A nanobody against a thioredoxin-like protein from Haliotis

The surface this nanobody covers centres on an exposed tryptophan, at the start of the target's thioredoxin-type Trp-Cys-Gly-Pro-Cys motif. Beside it lie a short helix with polar side chains and a loop bearing isoleucine and methionine. All structures here are models, so every effect on binding is a computed prediction rather than a measurement.

Target sequence: MRVLDTKAEFDQILAGSPGKLIVVDFYATWCGPCVKIAPILKSLSEKYFQVMFFKVDVDNNSETSKACCISCMPTFKFYKNGQEVDKLEGADEEALEDKIRSNMK

Starting nanobody: QVQLQESGGGLVQAGGSLRLSCAASERIDSRYVTGWFRQGPGKEREFAAAIGGVLGYTYYADSVKGRFTISRDNDKNTVYLQMNSLKPDDTAVYYCAAVGRDRISDYEDPRQFAYWGQGTQVTVSS

Backbone model:
């Protein structure tokens, strides 16, 4: 799963893939819930192969996390056509899959 | 090596407030995850709050969320725990702990923290 290292990279992927759902996982390496949900996110990325999945390390790419107003980890942001269409705060596996399904259509 | 010293503990009535301080011997900044753990009578040491990362992200145990606030003052090398709406169940020895953020994967796990203070007693009377 691709980690976006700069705000420029983040902006570029949002501008791409018209009509496709883009899911971005904002995480920290020292965040236990982030570490625990990572295998689940990987499985979801394989199950929903038509959805684009990316990650942002909030410490290594603080410009992006600040611009996106990230206040806790993990935070999942959902984008379509360059616009945020949904958000999930916290490591709720069921809610994550539900939001992927509802927004991918 | 980082040395930590807690202060601000004491006896308080239920519903009251206390502010704990954790003074560090060196700069505690974005390179560290710093947390507060507590150990009540006959209980294991448990997570209460943590602060970490470049932008100072905060985390709380469910039992204290909305009542406790952790904050960090890098210029004073100090981390604070503001405790409001205290309950008798909050009675515990409160410990400050710290570790380099690149050396920890779970801020709730006390075994992953490298530096510890001696603890400060908080007693909440009914």
């Amino acid at each position: 799963m691709r980690v976006l290292d700069t705000k420029a990279e983040f902006d570029q992927i949002l501008a791409g893939s018209p009509g496709k759902l883009i899911v971005v996982d904002f995480y920290a390496t020292w965040c236990g819930p982030c570490v625990k949900i990572a295998p689940i996110l990987k499985s979801l990325s394989e199950k929903y192969f038509q959805v684009m999945f990316f990650k942002v390390d909030v410490d290594n790419n603080s410009e992006t996390s600040k611009a996106c107003c990230i206040s806790c980890m993990p935070t999942f942001k959902f984008y379509k056509n360059g616009q945020e269409v949904d958000k999930l705060e916290g490591a709720d596996e069921e809610a994550l899959e539900d939001k992927i399904r509802s927004n991918m259509k | 090596q980082v040395q930590l010293q807690e202060s601000g503990g004491g006896l308080v009535q239920a519903g009251g407030s206390l502010r704990l301080s954790c003074a560090a011997s060196e700069r505690i900044d974005s390179r560290y995850v710093t947390g507060w753990f507590r150990q009540g009578p006959g209980k294991e040491r448990e997570f209460a709050a943590a602060i970490g990362g470049v932008l100072g992200y905060t985390y709380y145990a469910d039992s204290v969320k909305g009542r406790f606030t952790i904050s960090r003052d890098n210029d004073k090398n100090t981390v604070y725990l503001q405790m409001n709406s205290l309950k008798p169940d909050d009675t515990a020895v409160y410990y400050c702990a710290a570790v380099g953020r690149d050396r920890i994967s779970d801020y709730e796990d006390p075994r992953q923290f490298a530096y510890w203070g001696q603890g400060t007693q908080v007693t909440v009377s009914s």

Residues are numbered sequentially along each chain, without an antibody scheme. At the start, the binder's Val33 in CDR1, Tyr57 and Tyr59 in CDR2, and Arg101, Ile104 and Tyr107 in CDR3 surround target Trp30. Its Val54 and Leu55 rest against the target's short helix, and Arg101 forms a salt bridge with target Asp59. Each candidate adds mutations to the best design so far, the incumbent, and is compared with it. Mutations always refer to the binder.

We begin with G52Y/Y57W in CDR2, which underperforms the starting design in silico. Binder Gly52 only grazes target Trp30, while Tyr57 lies against the target's Trp30, Val58, Ile70, Ser71 and Met73 and hydrogen-bonds to its Ser65. The candidate has no reliable pose. Both side chains grow, so crowding is plausible, but neither mutation can be singled out.

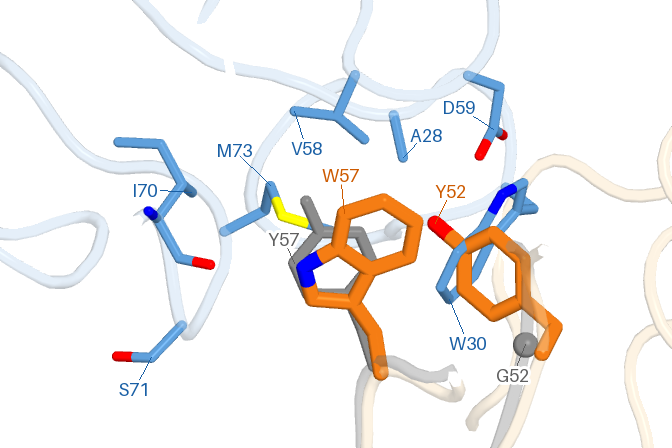
G52Y/Y57W overlaid on the earlier pose near target Trp30, Val58 and Met73, with old side chains gray, new ones orange and target residues blue. Dashes in these pictures mark polar contacts in a single prediction; a bond that most other predictions lack is treated as absent in the text.

Y107H, in CDR3, outperforms the incumbent in silico by a wide margin. The tyrosine packs against target Trp30, Cys31 and Pro33, with a backbone-to-backbone hydrogen bond to Trp30. Histidine gives up the Pro33 contact, keeps the rest, and adds a hydrogen bond to the backbone of target Gly32. A smaller polar ring seems to suit this exposed main chain. Y107H is carried forward.

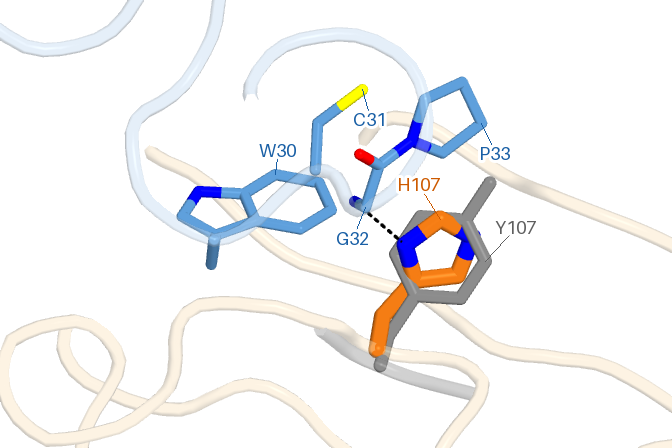
Y107H beside target Trp30, Cys31, Gly32 and Pro33.

With Y57R, the candidate badly underperforms in silico. The tyrosine's broad contacts give way to a model with no dependable placement. A likely reason is that the patch around target Val58, Ile70 and Met73 is largely nonpolar and offers little to compensate a buried charge.

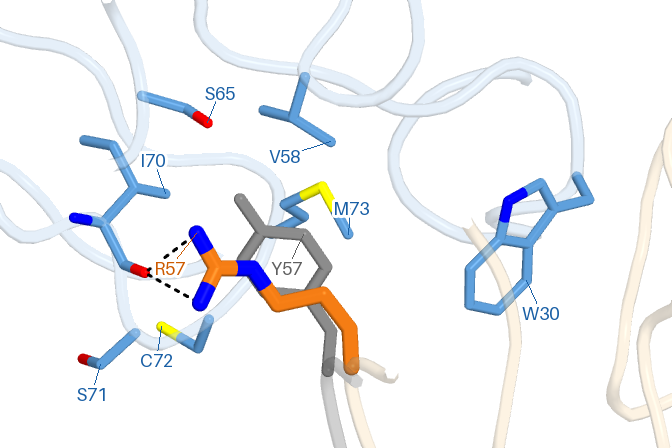
Y57R near target Val58, Ser65, Ile70 and Met73.

G53V, in CDR2, heavily underperforms in silico. The glycine barely reaches target Trp30 and Asp59, whereas valine presses on Asp59. Some contacts appear elsewhere, including a hydrogen bond from binder Arg101 to target Asn60. However, binder Val54 loses its backbone hydrogen bond to target Asp59, and binder Tyr57 loses its hold on target Trp30 and Ser65. The added bulk appears to shift the loop.

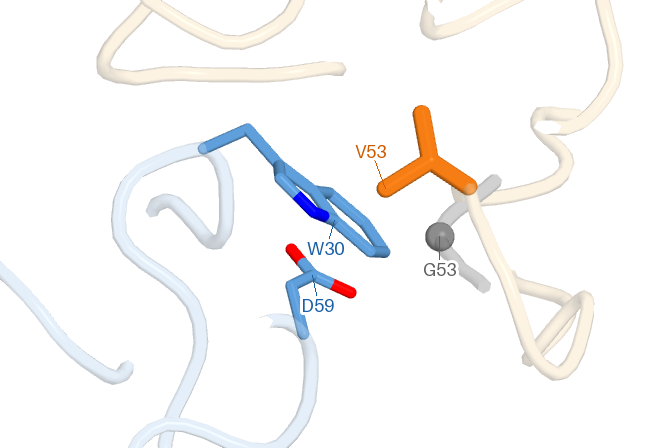
G53V next to target Trp30 and Asp59.

Y59T performs about level with the incumbent in silico and is not kept. Binder Tyr59 packs on target Trp30 and Met73 and hydrogen-bonds to the Met73 backbone; threonine makes no lasting contact. Meanwhile, binder His107 gains a hydrogen bond to the target's Trp30 backbone, and binder Glu108 meets target Pro33. The tyrosine looks dispensable, perhaps because CDR3 compensates.

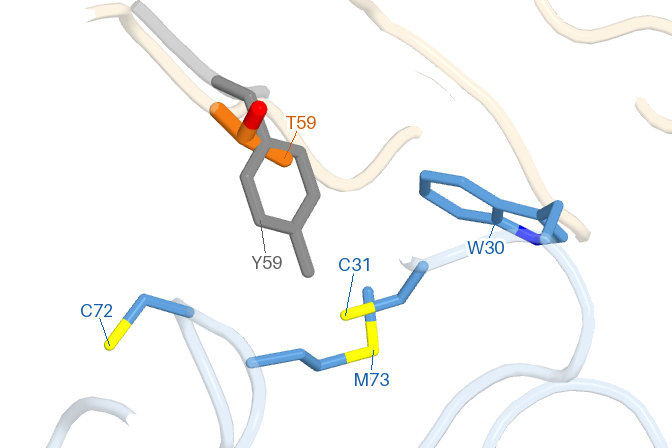
Y59T near target Trp30, Cys72 and Met73.

The pair V54I/Y57D underperforms by a large margin in silico. Binder Val54 ordinarily sits on target Asp59 and Ser62, but this candidate yields no trustworthy pose. Aspartate at 57 again brings a charge to the nonpolar patch, a reasonable suspect, although the larger isoleucine at 54 may also contribute.

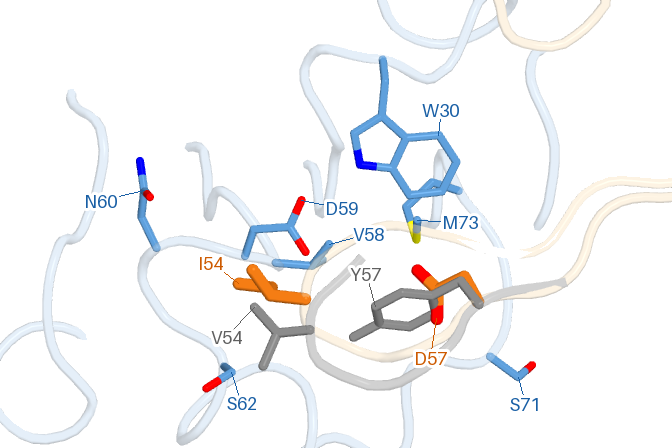
V54I/Y57D overlaid on the earlier pose near target Val58, Asp59, Ser62 and Met73.

R101N/S105A, in CDR3, also underperforms severely in silico. Binder Arg101 lies on target Trp30 and pairs with target Asp59, while binder Ser105 only skims the motif. No convincing pose remains. Asparagine is too short and lacks the charge to reproduce that salt bridge, which is the likelier cause, though the two mutations are not separated.

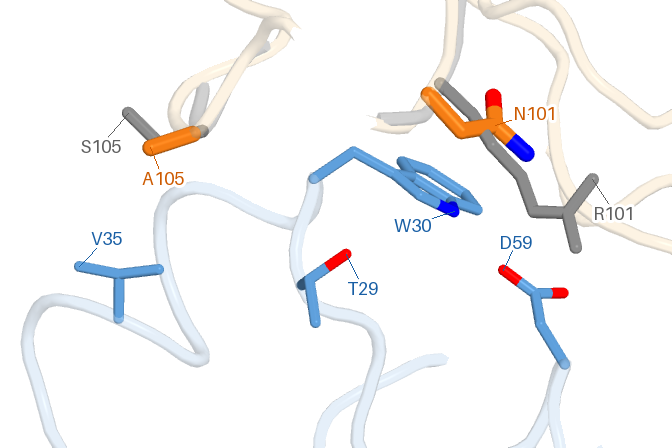
R101N/S105A near target Thr29, Trp30, Val35 and Asp59.

For L55Q/Y57W, the candidate underperforms in silico. Glutamine keeps the leucine's contact with target Lys66 and adds a hydrogen bond to target Ser65. Tryptophan covers the same residues as the tyrosine but loses its bond to Ser65. These similar contacts do not explain the decline. Since tryptophan can be placed here, G52Y becomes the stronger suspect for the earlier lost pose.

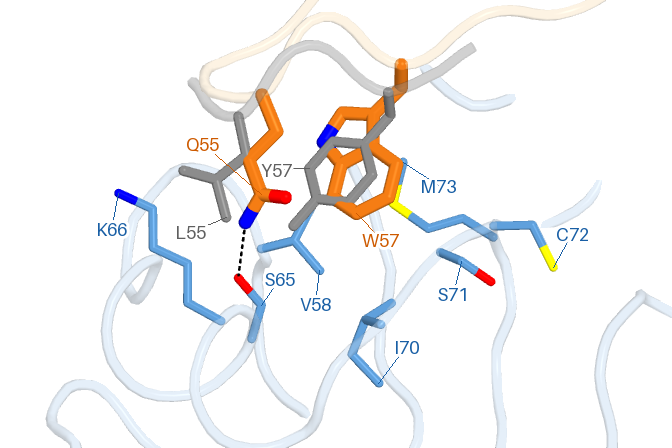
L55Q/Y57W against target Ser65, Lys66, Ile70 and Met73.

V33W, in CDR1, greatly underperforms in silico. The valine rests directly on target Trp30, and with tryptophan in its place the nanobody finds no reliable position. There is probably too little room for a second indole among the residues enclosing the target's own.

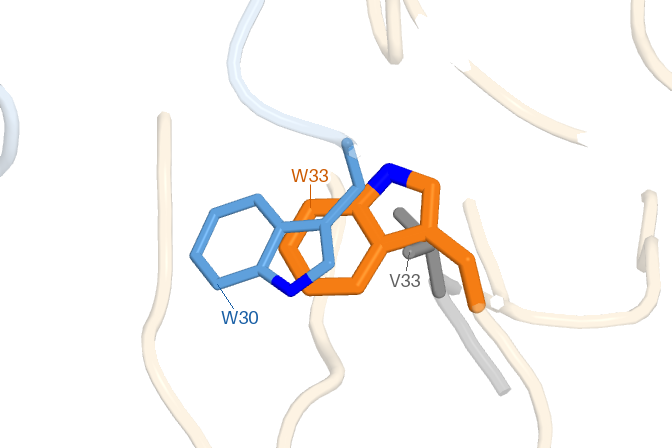
V33W beside target Trp30.

Next, Y57H/I104T underperforms the incumbent in silico. Histidine still touches target Val58, Ser71 and Met73 and hydrogen-bonds to the Ile70 backbone, but loses the tyrosine's packing on Trp30 and Ile70 and its bond to Ser65. In CDR3, threonine packs on target Trp30, which the isoleucine only brushes in the incumbent. Both mutations add polarity beside nonpolar surface, a possible shared cost.

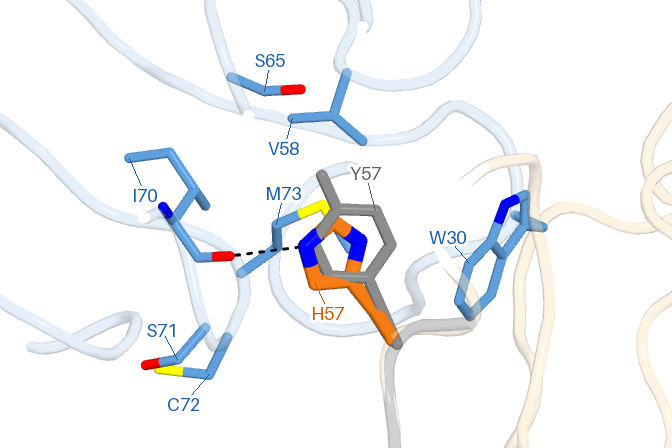
Y57H near target Val58, Ile70, Ser71 and Met73.

G52R underperforms drastically in silico. A glycine lightly touching target Trp30 becomes a long, charged residue, and no credible pose results. Together with the tyrosine tried here, this suggests that position 52 has no space for a large side chain.

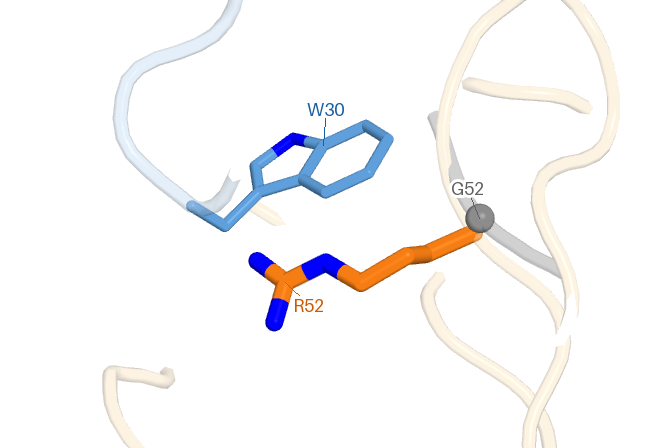
G52R beside target Trp30.

Y57I/Y59V strongly outperforms the incumbent in silico. Isoleucine packs on target Val58, Cys72 and Met73, giving up the tyrosine's other contacts, and valine at 59 merely grazes target Trp30. Elsewhere, binder Leu55 reaches target Ser65 and binder His107 reaches target Pro33. Replacing two rings with compact nonpolar groups may let the loops settle more closely. The neutral Y59T result hints that position 57 matters more, but valine is not threonine, so the credit stays shared. Both mutations are carried forward.

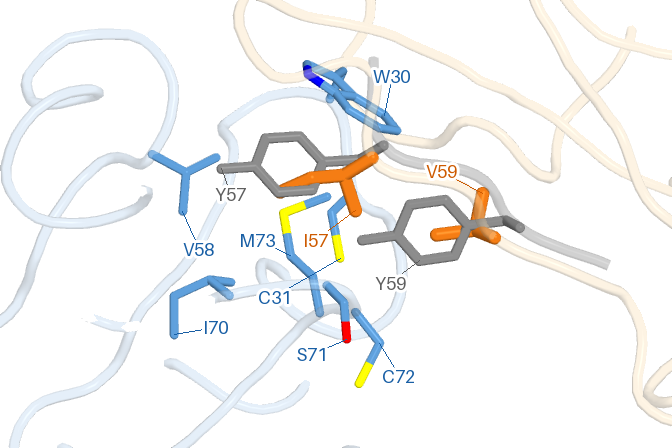
Y57I/Y59V near target Trp30, Val58, Cys72 and Met73.

L55Y/T58I underperforms this new incumbent by a long way in silico. Binder Leu55 lies along target Ser62, Ser65 and Lys66. Tyrosine leaves Ser62, extends to target Val58 and Ile70, and hydrogen-bonds to the Ser65 and Ile70 backbones. Binder position 58 hardly touches target Ser71 with either residue. Although binder Ile57 gains target Trp30 and Ser71, it loses target Val58, while binder Val54 and Arg101 lose their packing on target Ser62 and Trp30, respectively.

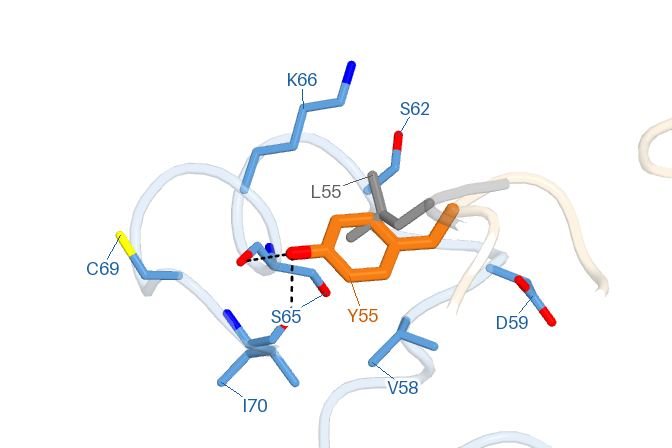
L55Y, from the double mutant, near target Val58, Ser65, Lys66 and Ile70.

L55Y alone underperforms in silico, though less severely. The tyrosine makes the same new contacts, retains target Ser62 and adds a backbone hydrogen bond to target Asp59. Yet its neighbours gain and lose the same contacts as before, suggesting that the ring wins its interactions by displacing them. The comparison also implies that T58I adds a cost of its own.

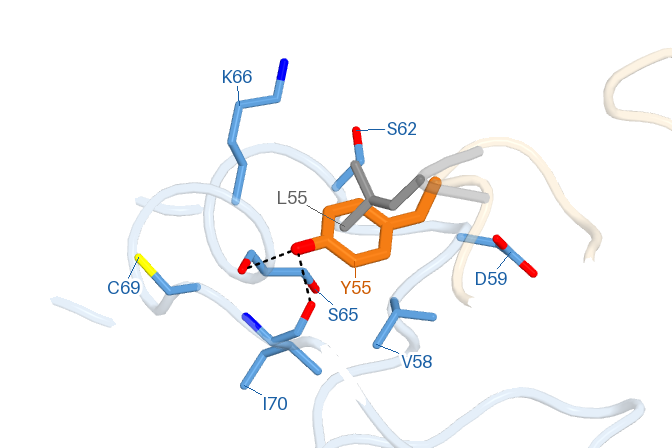
L55Y near target Asp59, Ser62, Ser65, Lys66 and Ile70.

With T58I/S105K, the candidate underperforms in silico. Binder position 58 stays at the fringe of target Ser71, and lysine at 105, like serine, only skims target residues from Thr29 to Val35. The contacts offer no explanation, although the result agrees with isoleucine being unfavorable at 58.

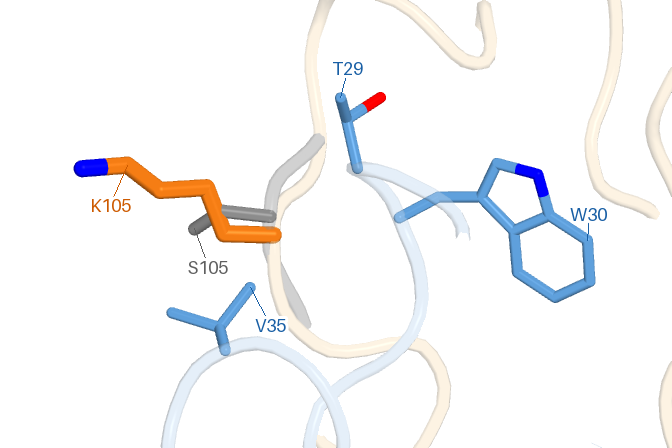
S105K near target Thr29, Trp30 and Val35.

H107M underperforms sharply in silico. Methionine preserves the histidine's packing on target Trp30, Cys31 and Pro33 and the backbone bond to Trp30. It cannot supply the hydrogen bond to target Gly32, however, and binder Asp106 loses a salt bridge with target Lys36. Packing alone appears insufficient here.

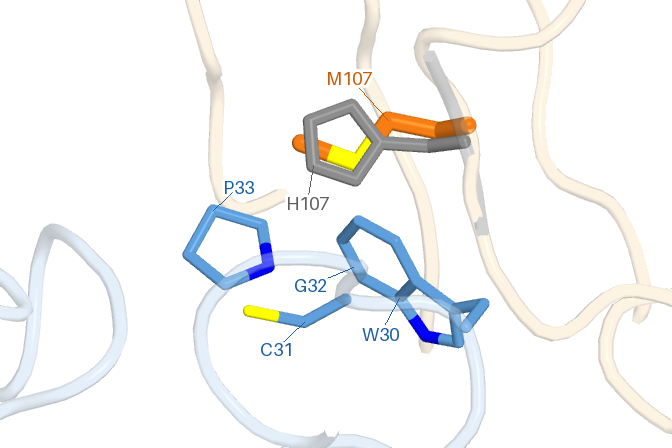
H107M beside target Trp30, Cys31, Gly32 and Pro33.

T58G/H107N outperforms the incumbent in silico. Where threonine scarcely meets the target, glycine forms backbone-to-backbone hydrogen bonds with its Ser71 and Met73, probably because the main chain can now approach more closely. Asparagine loses the packing on target Cys31 and Pro33 but keeps the bonds to Trp30 and Gly32. Binder Val59 takes up Cys31 and Pro33, and binder Ile57 gains target Ile70. Neither mutation is tested alone, and both are carried forward.

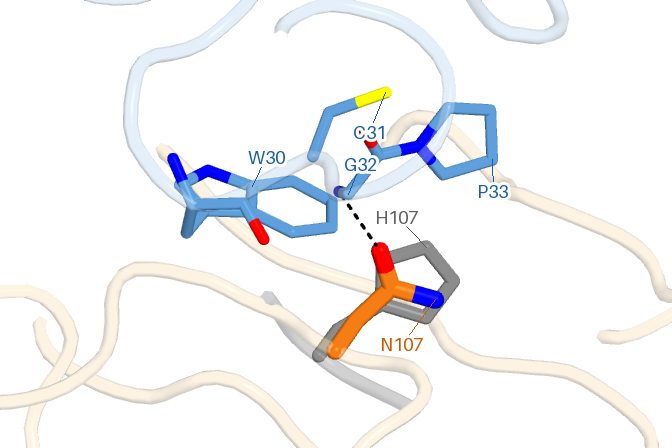
H107N beside target Trp30, Cys31, Gly32 and Pro33.

I57F/N107V underperforms that incumbent substantially in silico. Phenylalanine keeps most of the isoleucine's contacts but loses target Cys72. Valine still packs on target Trp30 but makes neither of the asparagine's hydrogen bonds. Binder Gly58 also loses its backbone pairing, and binder Leu55 leaves target Lys66. The ring may push CDR2 away while valine loosens CDR3, but their shares are unknown.

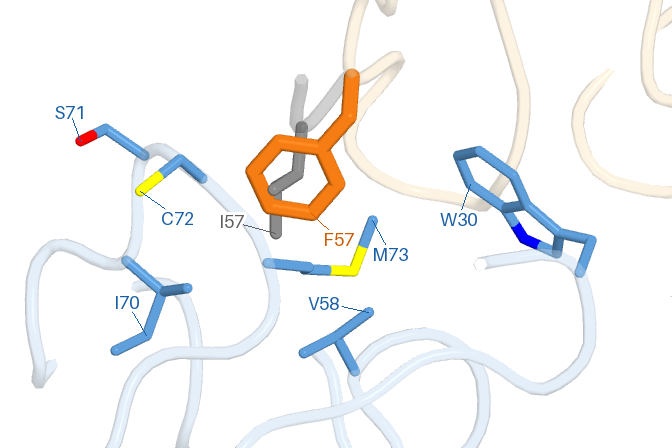
I57F near target Val58, Ile70, Cys72 and Met73.

The best design overall is therefore the T58G/H107N candidate, which carries Y57I/T58G/Y59V/Y107N relative to the start and far outperforms it in silico. Its modelled interface is confident. It also includes framework contacts, from binder Tyr60 to target Cys72 and from binder Lys65 to the target's Glu89 backbone, and a salt bridge from binder Glu108 to target Lys36.

Final nanobody: QVQLQESGGGLVQAGGSLRLSCAASERIDSRYVTGWFRQGPGKEREFAAAIGGVLGIGVYADSVKGRFTISRDNDKNTVYLQMNSLKPDDTAVYYCAAVGRDRISDNEDPRQFAYWGQGTQVTVSS

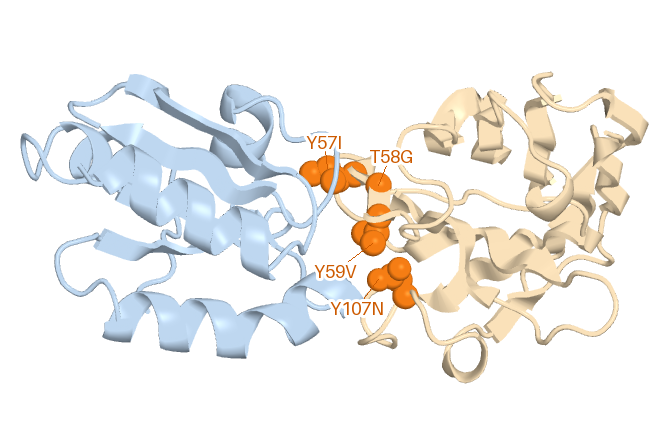
The final complex, with the target pale blue, the binder pale orange and side chains that differ from the start shown as orange spheres.

For this target, the predictions favor a close, compact fit around its Trp30, with hydrogen bonds to the exposed backbone on either side. In CDR3, they favor a small polar residue at binder position 107, histidine or asparagine, that can bond to target Gly32, and they support keeping binder Arg101 across target Trp30 and Asp59. In CDR2, they favor a combination of isoleucine at 57 on the target's Val58, Ile70 and Met73 patch, glycine at 58 for backbone pairing, and valine at 59. Binder Val54 and Leu55 are best left along the target helix, and Val33 against the tryptophan.

The predictions argue against enlarging binder positions 33, 52, 53 and 55, placing a charge at 57, adding bulk at 58, or using a purely nonpolar side chain at 107. Extra contacts at one position are no guarantee of better predicted binding when its neighbours lose theirs.